Mutations in a minibinder directed at tropinone reductase-like 1

The surface covered by the binder consisted of several β-strands of the target, together with the helices and loops that flank them. The target was tropinone reductase-like 1 from Hibiscus syriacus, possibly a single domain of it, and the binder was a miniprotein of 63 residues. No binding measurements enter this account, in which every structure and every outcome is a computed prediction.

Target sequence: MDTQHVQQCRCVDKLGENVSFIHCDVSNEDDICNLIYATVLRHGKLDIMYNNAGIMDVPTIGGALDAKRSDLEKIFEVNLMGAFLGAKHAARVMIAQRKGCILFTASACTCIAGLASHNYSPTKYAILGLVKNLTPDLEQYGVRVNCVRLTPS

Starting binder sequence: MRIRVRDEEIVLLVPVPKEDGGTEFLPLKRKDPEIEFDADDDTLNITITDPDGSETTIPVPLQ

A model of the two together, with the target as the first chain:
Amino acid sequence: MDTQHVQQCRCVDKLGENVSFIHCDVSNEDDICNLIYATVLRHGKLDIMYNNAGIMDVPTIGGALDAKRSDLEKIFEVNLMGAFLGAKHAARVMIAQRKGCILFTASACTCIAGLASHNYSPTKYAILGLVKNLTPDLEQYGVRVNCVRLTPS
Amino acid sequence: MRIRVRDEEIVLLVPVPKEDGGTEFLPLKRKDPEIEFDADDDTLNITITDPDGSETTIPVPLQ
Repeated sequence: MDTQHVQQCRCVDKLGENVSFIHCDVSNEDDICNLIYATVLRHGKLDIMYNNAGIMDVPTIGGALDAKRSDLEKIFEVNLMGAFLGAKHAARVMIAQRKGCILFTASACTCIAGLASHNYSPTKYAILGLVKNLTPDLEQYGVRVNCVRLTPS
Repeated sequence: MRIRVRDEEIVLLVPVPKEDGGTEFLPLKRKDPEIEFDADDDTLNITITDPDGSETTIPVPLQ
């Protein structure tokens, strides 16, 4: 029995006309390529790519010694590789446009130790590193890279 | 975080997690929008304000 919970997404009907979703497994580079191409084909450009797709592992009872390699690999494929591939293919389009913005979400777990699992937390720290490295590389093409900062509640 | 655009249409891709673990992306096209990203503990709220002052908020689960 799979005990991992998938967070329910709530879509607001107030978005208006012609709301159309595109399915994308972010760990699958072809899906990301198709997503970007479909968006550009339909709308003529891409200005903002928000890379917030991710999964959580099932909370574990134990500490670092209980972390399974396979669970870590799965989280890294979605949270880190998916974010990188999303940024890569958005950047390809945005560089050609000489304009764009690629966004990621910072997690509270990068500010407060122990808030997230040992499998999940490193992926969010890696996102911060990716943002820092991509920023000067892409700025020369008019493409910005940022993290959306979390506000403590 | 706030992004304001003048005299331009903007195409935004917003990830929307599915119950079954996949992700759907919502392409949004807006003219001269103001886009605000505001997060609490478990939700990122993306608020889009159109030039007439109307607001649309897309709640995106964080994680």

Each mutant was made from the best design so far and compared with it. All mutations were in the binder.

(1) The mutation P27I replaced a proline in the binder's third strand. No contacts could be assigned to that proline, because the starting design had no reliable placement on the target. The prediction for P27I was a far better binder, and the mutation was kept. I27 formed a backbone hydrogen bond with the backbone of target S20, and its side chain rested against target I22 and T39. Proline lacks an amide hydrogen and interrupts strand pairing, whereas β-branched isoleucine suits a strand. The exchange probably allowed this edge of the binder to pair with the target.

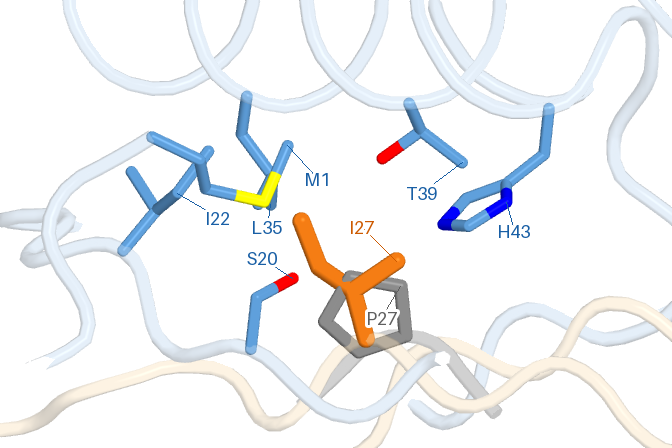
P27I, with the old side chain in gray, the new one in orange and target residues, including S20, I22 and T39, in blue. Each close-up shows one of several predicted models, with close polar atoms joined by dashes; only those that persist from model to model count as bonds in the text.

(2) This mutant combined R30E and D41T. R30, in the third strand, had lain against target L15 and hydrogen-bonded to its backbone, while the loop residue D41 had only grazed target L150, T151 and S153. With both mutations, the binder was predicted to hold the target about as firmly as before, and neither was kept. Neither new residue made a lasting contact. Binder E9 lost its salt bridge to target K45, while binder I10, I27 and P51 gained packing against target D47, L35 and L15, respectively. These gains may have balanced the losses.

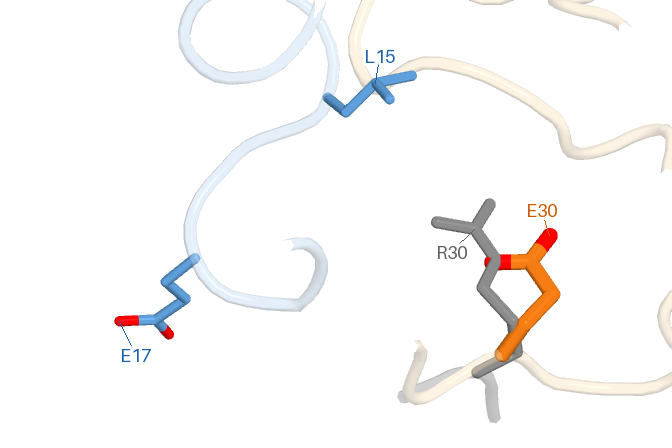
R30E beside target L15 and E17.

(3) I3V and D7Q were introduced together. I3, in the first strand, had touched target V148, and D7, in a loop, had formed a salt bridge with target K99. The pair was expected to raise affinity for the target, and both were carried forward. V3 contacted target L103 as well as V148, while Q7 hydrogen-bonded to target D47 and lay along K99. Binder M1 and R4 also gained contacts with target N146 and R144, although a few contacts elsewhere were lost. The smaller valine may have let the first strand settle more closely, but this mutant alone could not separate the two mutations.

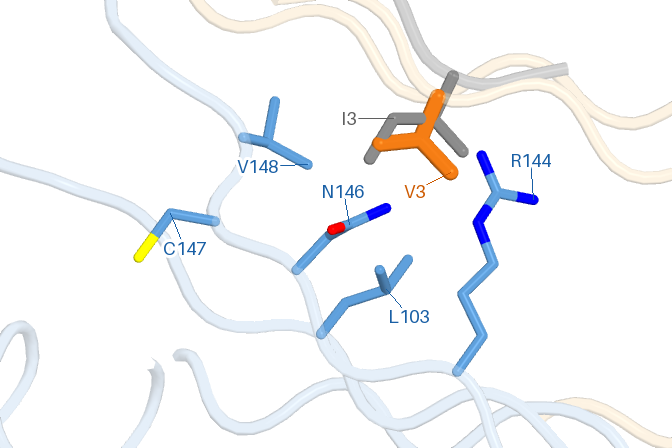
I3V among target L103, R144, N146 and V148.

(4) R30G removed the side chain that had contacted target L15 and its backbone. The computed result was a far worse binder, and R30 was retained. G30 had no persistent contact, and the binder's first strand lost interactions with target V148, R144 and I48. Glutamate had also given up the L15 contact, in mutant 2, without an overall penalty, so that loss seemed an insufficient explanation. More plausibly, the flexibility of glycine loosened the strand and disturbed the wider interface.

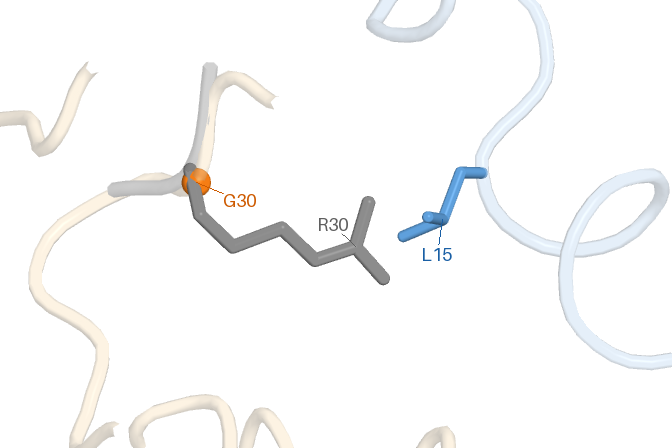
R30G next to target L15.

(5) P15A altered the second strand, where the proline had sat against target Y50, N52 and A53. With P15A, the modelled binder held the target more firmly, and this mutant became the best design so far. A15 still touched target N52 and A53, but now paired its backbone with that of Y50 and made a further backbone hydrogen bond to N52. Near the binder's C-terminus, P61 and Q63 gained hydrogen bonds to target N52 and K124. As at position 27, restoring an amide hydrogen probably extended the strand pairing.

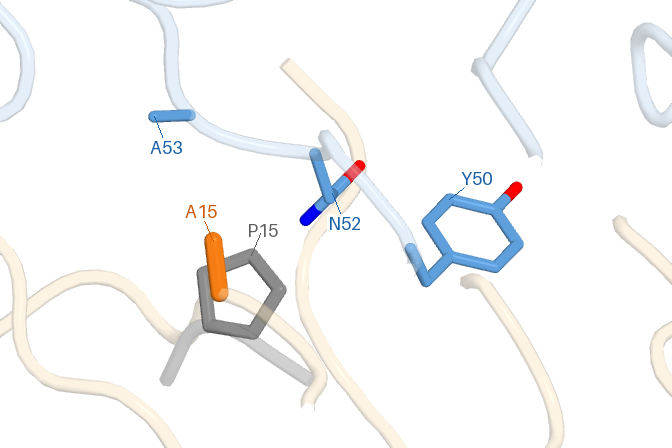
P15A alongside target Y50, N52 and A53.

(6) K18E reversed the charge of a second-strand residue that had been in marginal contact with target H23. The mutation was expected to leave affinity essentially intact and was not adopted. E18 formed a hydrogen bond with target H23. Such a bond at the rim of an interface competes with water, which may explain why it brought no clear benefit.

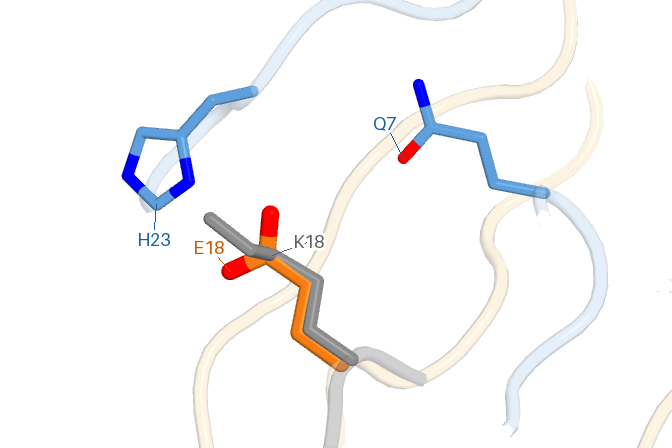
K18E near target Q7 and H23.

(7) Q7D restored the original aspartate in place of the glutamine that had bonded to target D47 and touched K99. By prediction this was a neutral change, and Q7 stayed. D7 regained the salt bridge with target K99 but brought its negative charge close to target D47, so attraction and repulsion may have cancelled. The result also suggested that the gain in mutant 3 owed more to I3V than to D7Q.

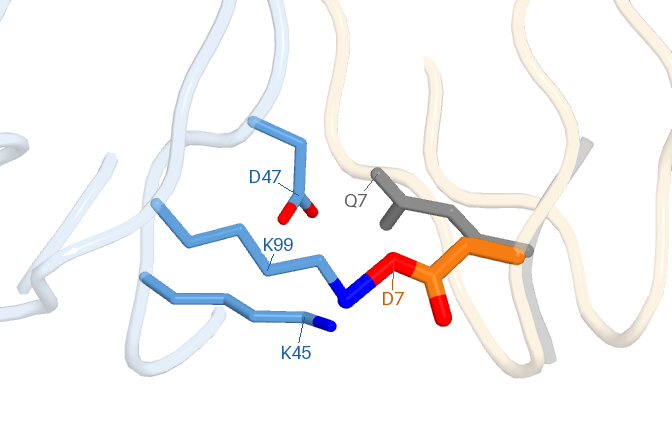
Q7D with target K45, D47 and K99.

(8) F25N was combined with R30E, both in the third strand. F25 had paired its backbone with target I22 and set its ring against target C24, V26, L35 and M49, while R30 had contacted target L15. With these mutations, the binder was predicted to hold the target far less firmly, and both were discarded. The mutant could no longer be placed with confidence. Because R30E had been tolerated in mutant 2, suspicion fell mainly on F25N, which put a small polar amide where a hydrophobic pocket had held an aromatic ring.

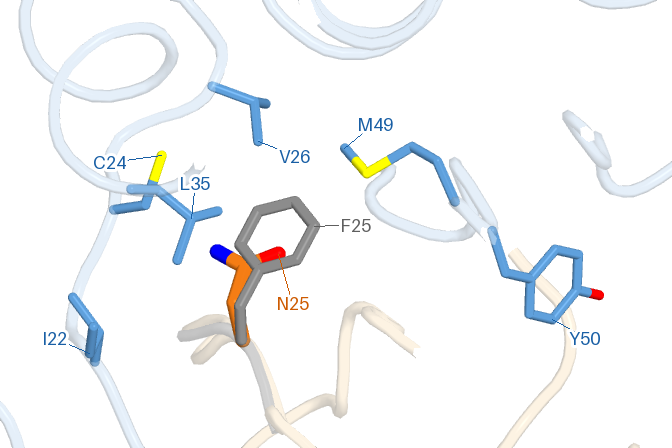
F25N shown with target C24, V26, L35 and M49.

(9) F25I, at the same pocket, was accompanied by K29T. K29 had paired its backbone with target N18 and rested against N18 and H43. The two mutations were expected to lower affinity greatly and were not kept. Again no dependable binding arrangement emerged. Isoleucine is hydrophobic but lacks the reach and flat face of phenylalanine, so it may have filled the pocket poorly. A contribution from K29T could not be excluded.

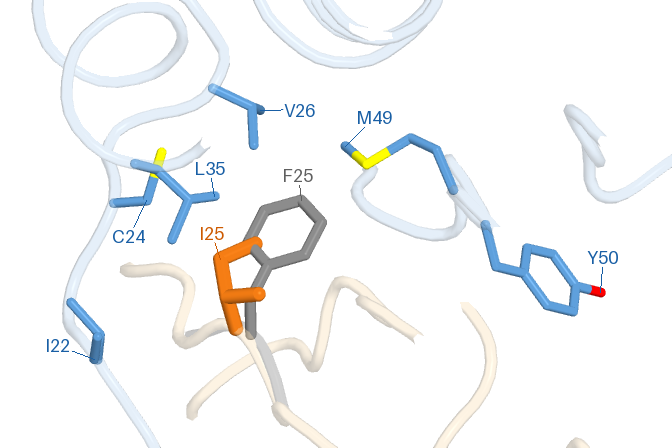
F25I shown with target I22, C24, V26, L35 and M49.

(10) F37H and D40N both lay in the fourth strand. F37 had packed against target I48, Y50 and L103, whereas D40 had made no regular contact. Together they gave what was predicted to be a far worse binder, and they were set aside. H37 left that patch and only brushed target R149 and T151, and N40 remained uninvolved. Binder V3, V5 and Q7 also lost contacts with target L103, I48 and D47. The more polar histidine was the likelier cause, as it is a poor match for a hydrophobic surface, although it was not tested alone.

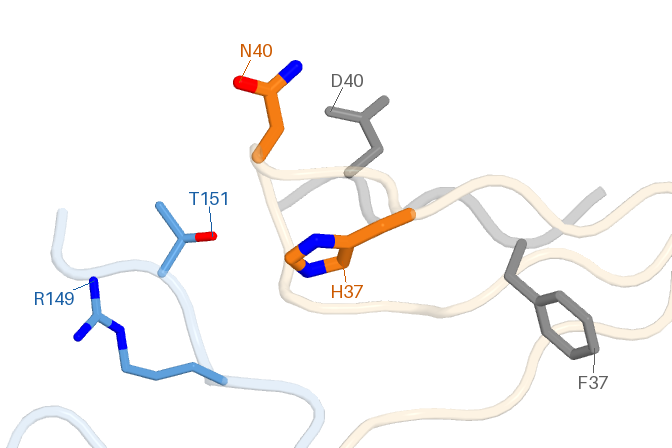
F37H and D40N, with the old binder superimposed on the new pose and target R149 and T151 drawn.

(11) D32N removed the charge from a loop residue that had no sustained contact with the target. With D32N, the binder was computed to hold the target just as firmly, and the best design so far was unchanged. N32 likewise stayed clear of the target, as might be expected of a conservative exchange outside the interface.

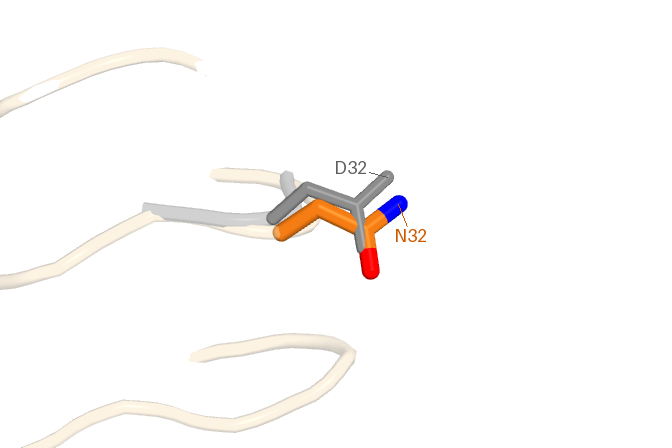
D32N, with no target residue near enough to be drawn.

(12) This mutant carried V11H and A39E. V11, in the second strand, had paired its backbone with target D47 and I48 and nestled against target H43, K45 and L46. A39, in the fourth strand, had lightly touched target V148 and R149. The combination was expected to reduce affinity sharply and was dropped. No convincing complex was obtained. A bulky histidine may have forced the paired strands apart, or a glutamate may have been too large and polar for position 39, and the two possibilities could not be distinguished.

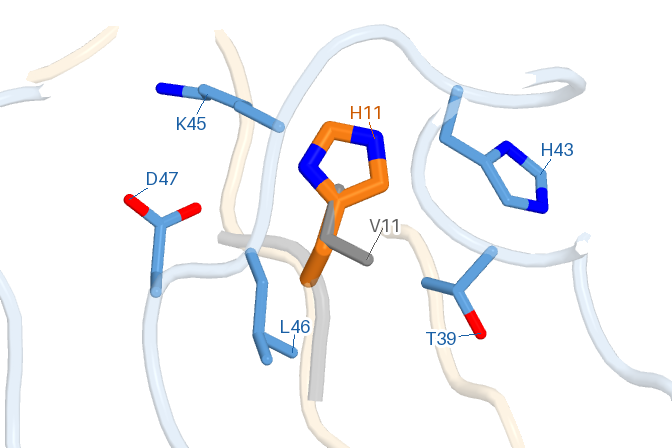
V11H with target T39, H43, K45, L46 and D47.

(13) I58V shortened a sixth-strand side chain that had rested on target V12 and L15. It was predicted to be a neutral change and was not retained. V58 made only glancing contact with target C11, V12 and L15. Close packing by this residue therefore appeared to contribute little.

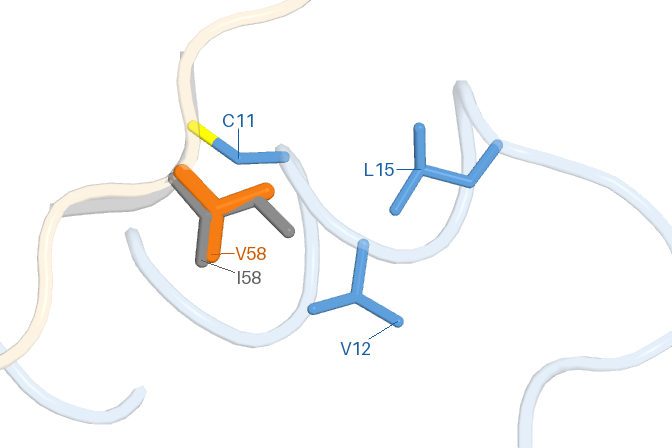
I58V opposite target C11, V12 and L15.

(14) L13A trimmed a second-strand leucine that had packed against target L35, T39, L46 and M49, while its backbone paired with target I48 and Y50. With L13A, the binder was predicted to hold the target more firmly, and the mutation was carried forward. A13 preserved the backbone pairing but lost the side-chain packing, and binder V16 gained a contact with target F21. The contacts alone did not explain the improvement. One possibility was that leucine had crowded a space bordered by binder F25, which also touched target L35 and M49.

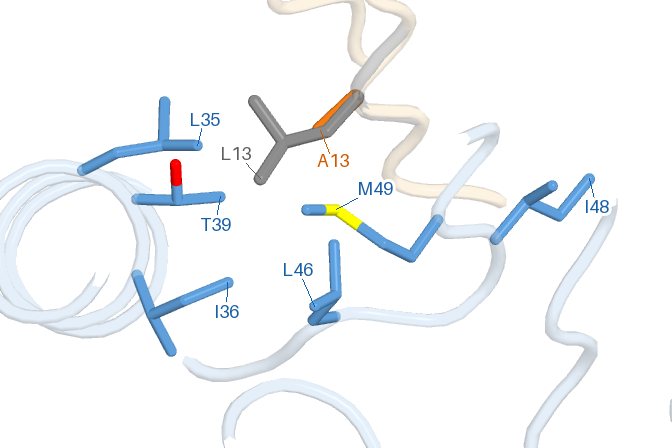
L13A facing target L35, T39, L46 and M49.

(15) K29Q was paired with Q63T. K29 had contacted target N18 and H43, and the terminal Q63 had lain against target N52, A53 and G54, with backbone hydrogen bonds to N52 and Y120. The mutations were expected to leave affinity much as it was, and neither was adopted. Q29 kept the backbone pairing with target N18 and added a hydrogen bond to H43, while T63 retained only the contacts with target G54 and Y120. Either both positions were permissive, or a gain at one offset a loss at the other.

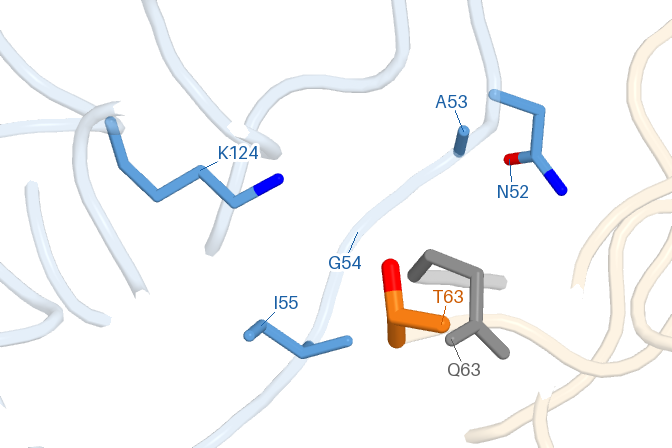
Q63T beside target N52, A53 and G54.

(16) R4P was combined with F25I. R4, in the first strand, had scarcely reached target R144, and F25 had occupied the pocket of target C24, V26, L35 and M49. The modelled outcome was a far worse binder, and both mutations were rejected. I25 kept the backbone pairing with target I22 and still touched C24 and L35, but no longer reached V26 or M49. P4 made no stable contact, and its neighbours M1, V3 and V5 lost their packing on target N146, L103 and I48. An underfilled pocket and a strand distorted by proline could both have contributed.

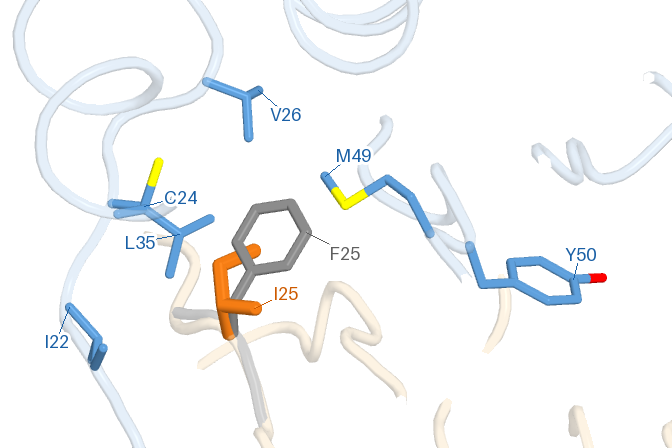
F25I with target C24, V26, L35 and M49.

The best design overall was mutant 14, which carried I3V, D7Q, L13A, P15A and P27I. It had a confidently modelled interface and was predicted to bind far better than the starting design.

Final binder sequence: MRVRVRQEEIVLAVAVPKEDGGTEFLILKRKDPEIEFDADDDTLNITITDPDGSETTIPVPLQ

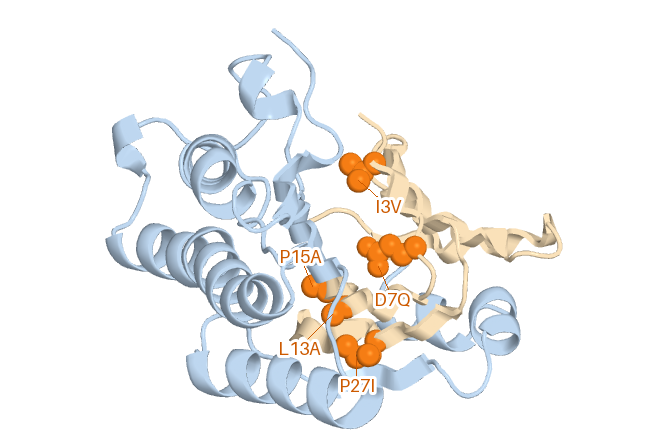
The whole final complex, with the target in pale blue, the binder in pale orange and the side chains that differ from the start as orange spheres.

Above all, the predictions favored uninterrupted backbone pairing along two binder strands. Positions 11, 13 and 15 paired with target D47, I48 and Y50, and positions 23, 25, 27 and 29 with target C24, I22, S20 and N18. Alanine was preferred to leucine at 13 and to proline at 15, and isoleucine to proline at 27. The favored designs also kept hydrophobic side chains at the main packing sites: phenylalanine at 25 for target C24, V26, L35 and M49, phenylalanine at 37 for target I48, Y50 and L103, and compact valines at 3 and 11. The evidence for these four came from paired mutations and was therefore less certain. Positions 7, 18, 32 and 58 tolerated the alternatives tried, and exchanging polar contacts at the rim brought no predicted gain. The changes to avoid, on these predictions, were proline in the contacting strands, glycine at 30 and, more tentatively, smaller or more polar replacements for either phenylalanine and bulky polar residues at 11 and 39.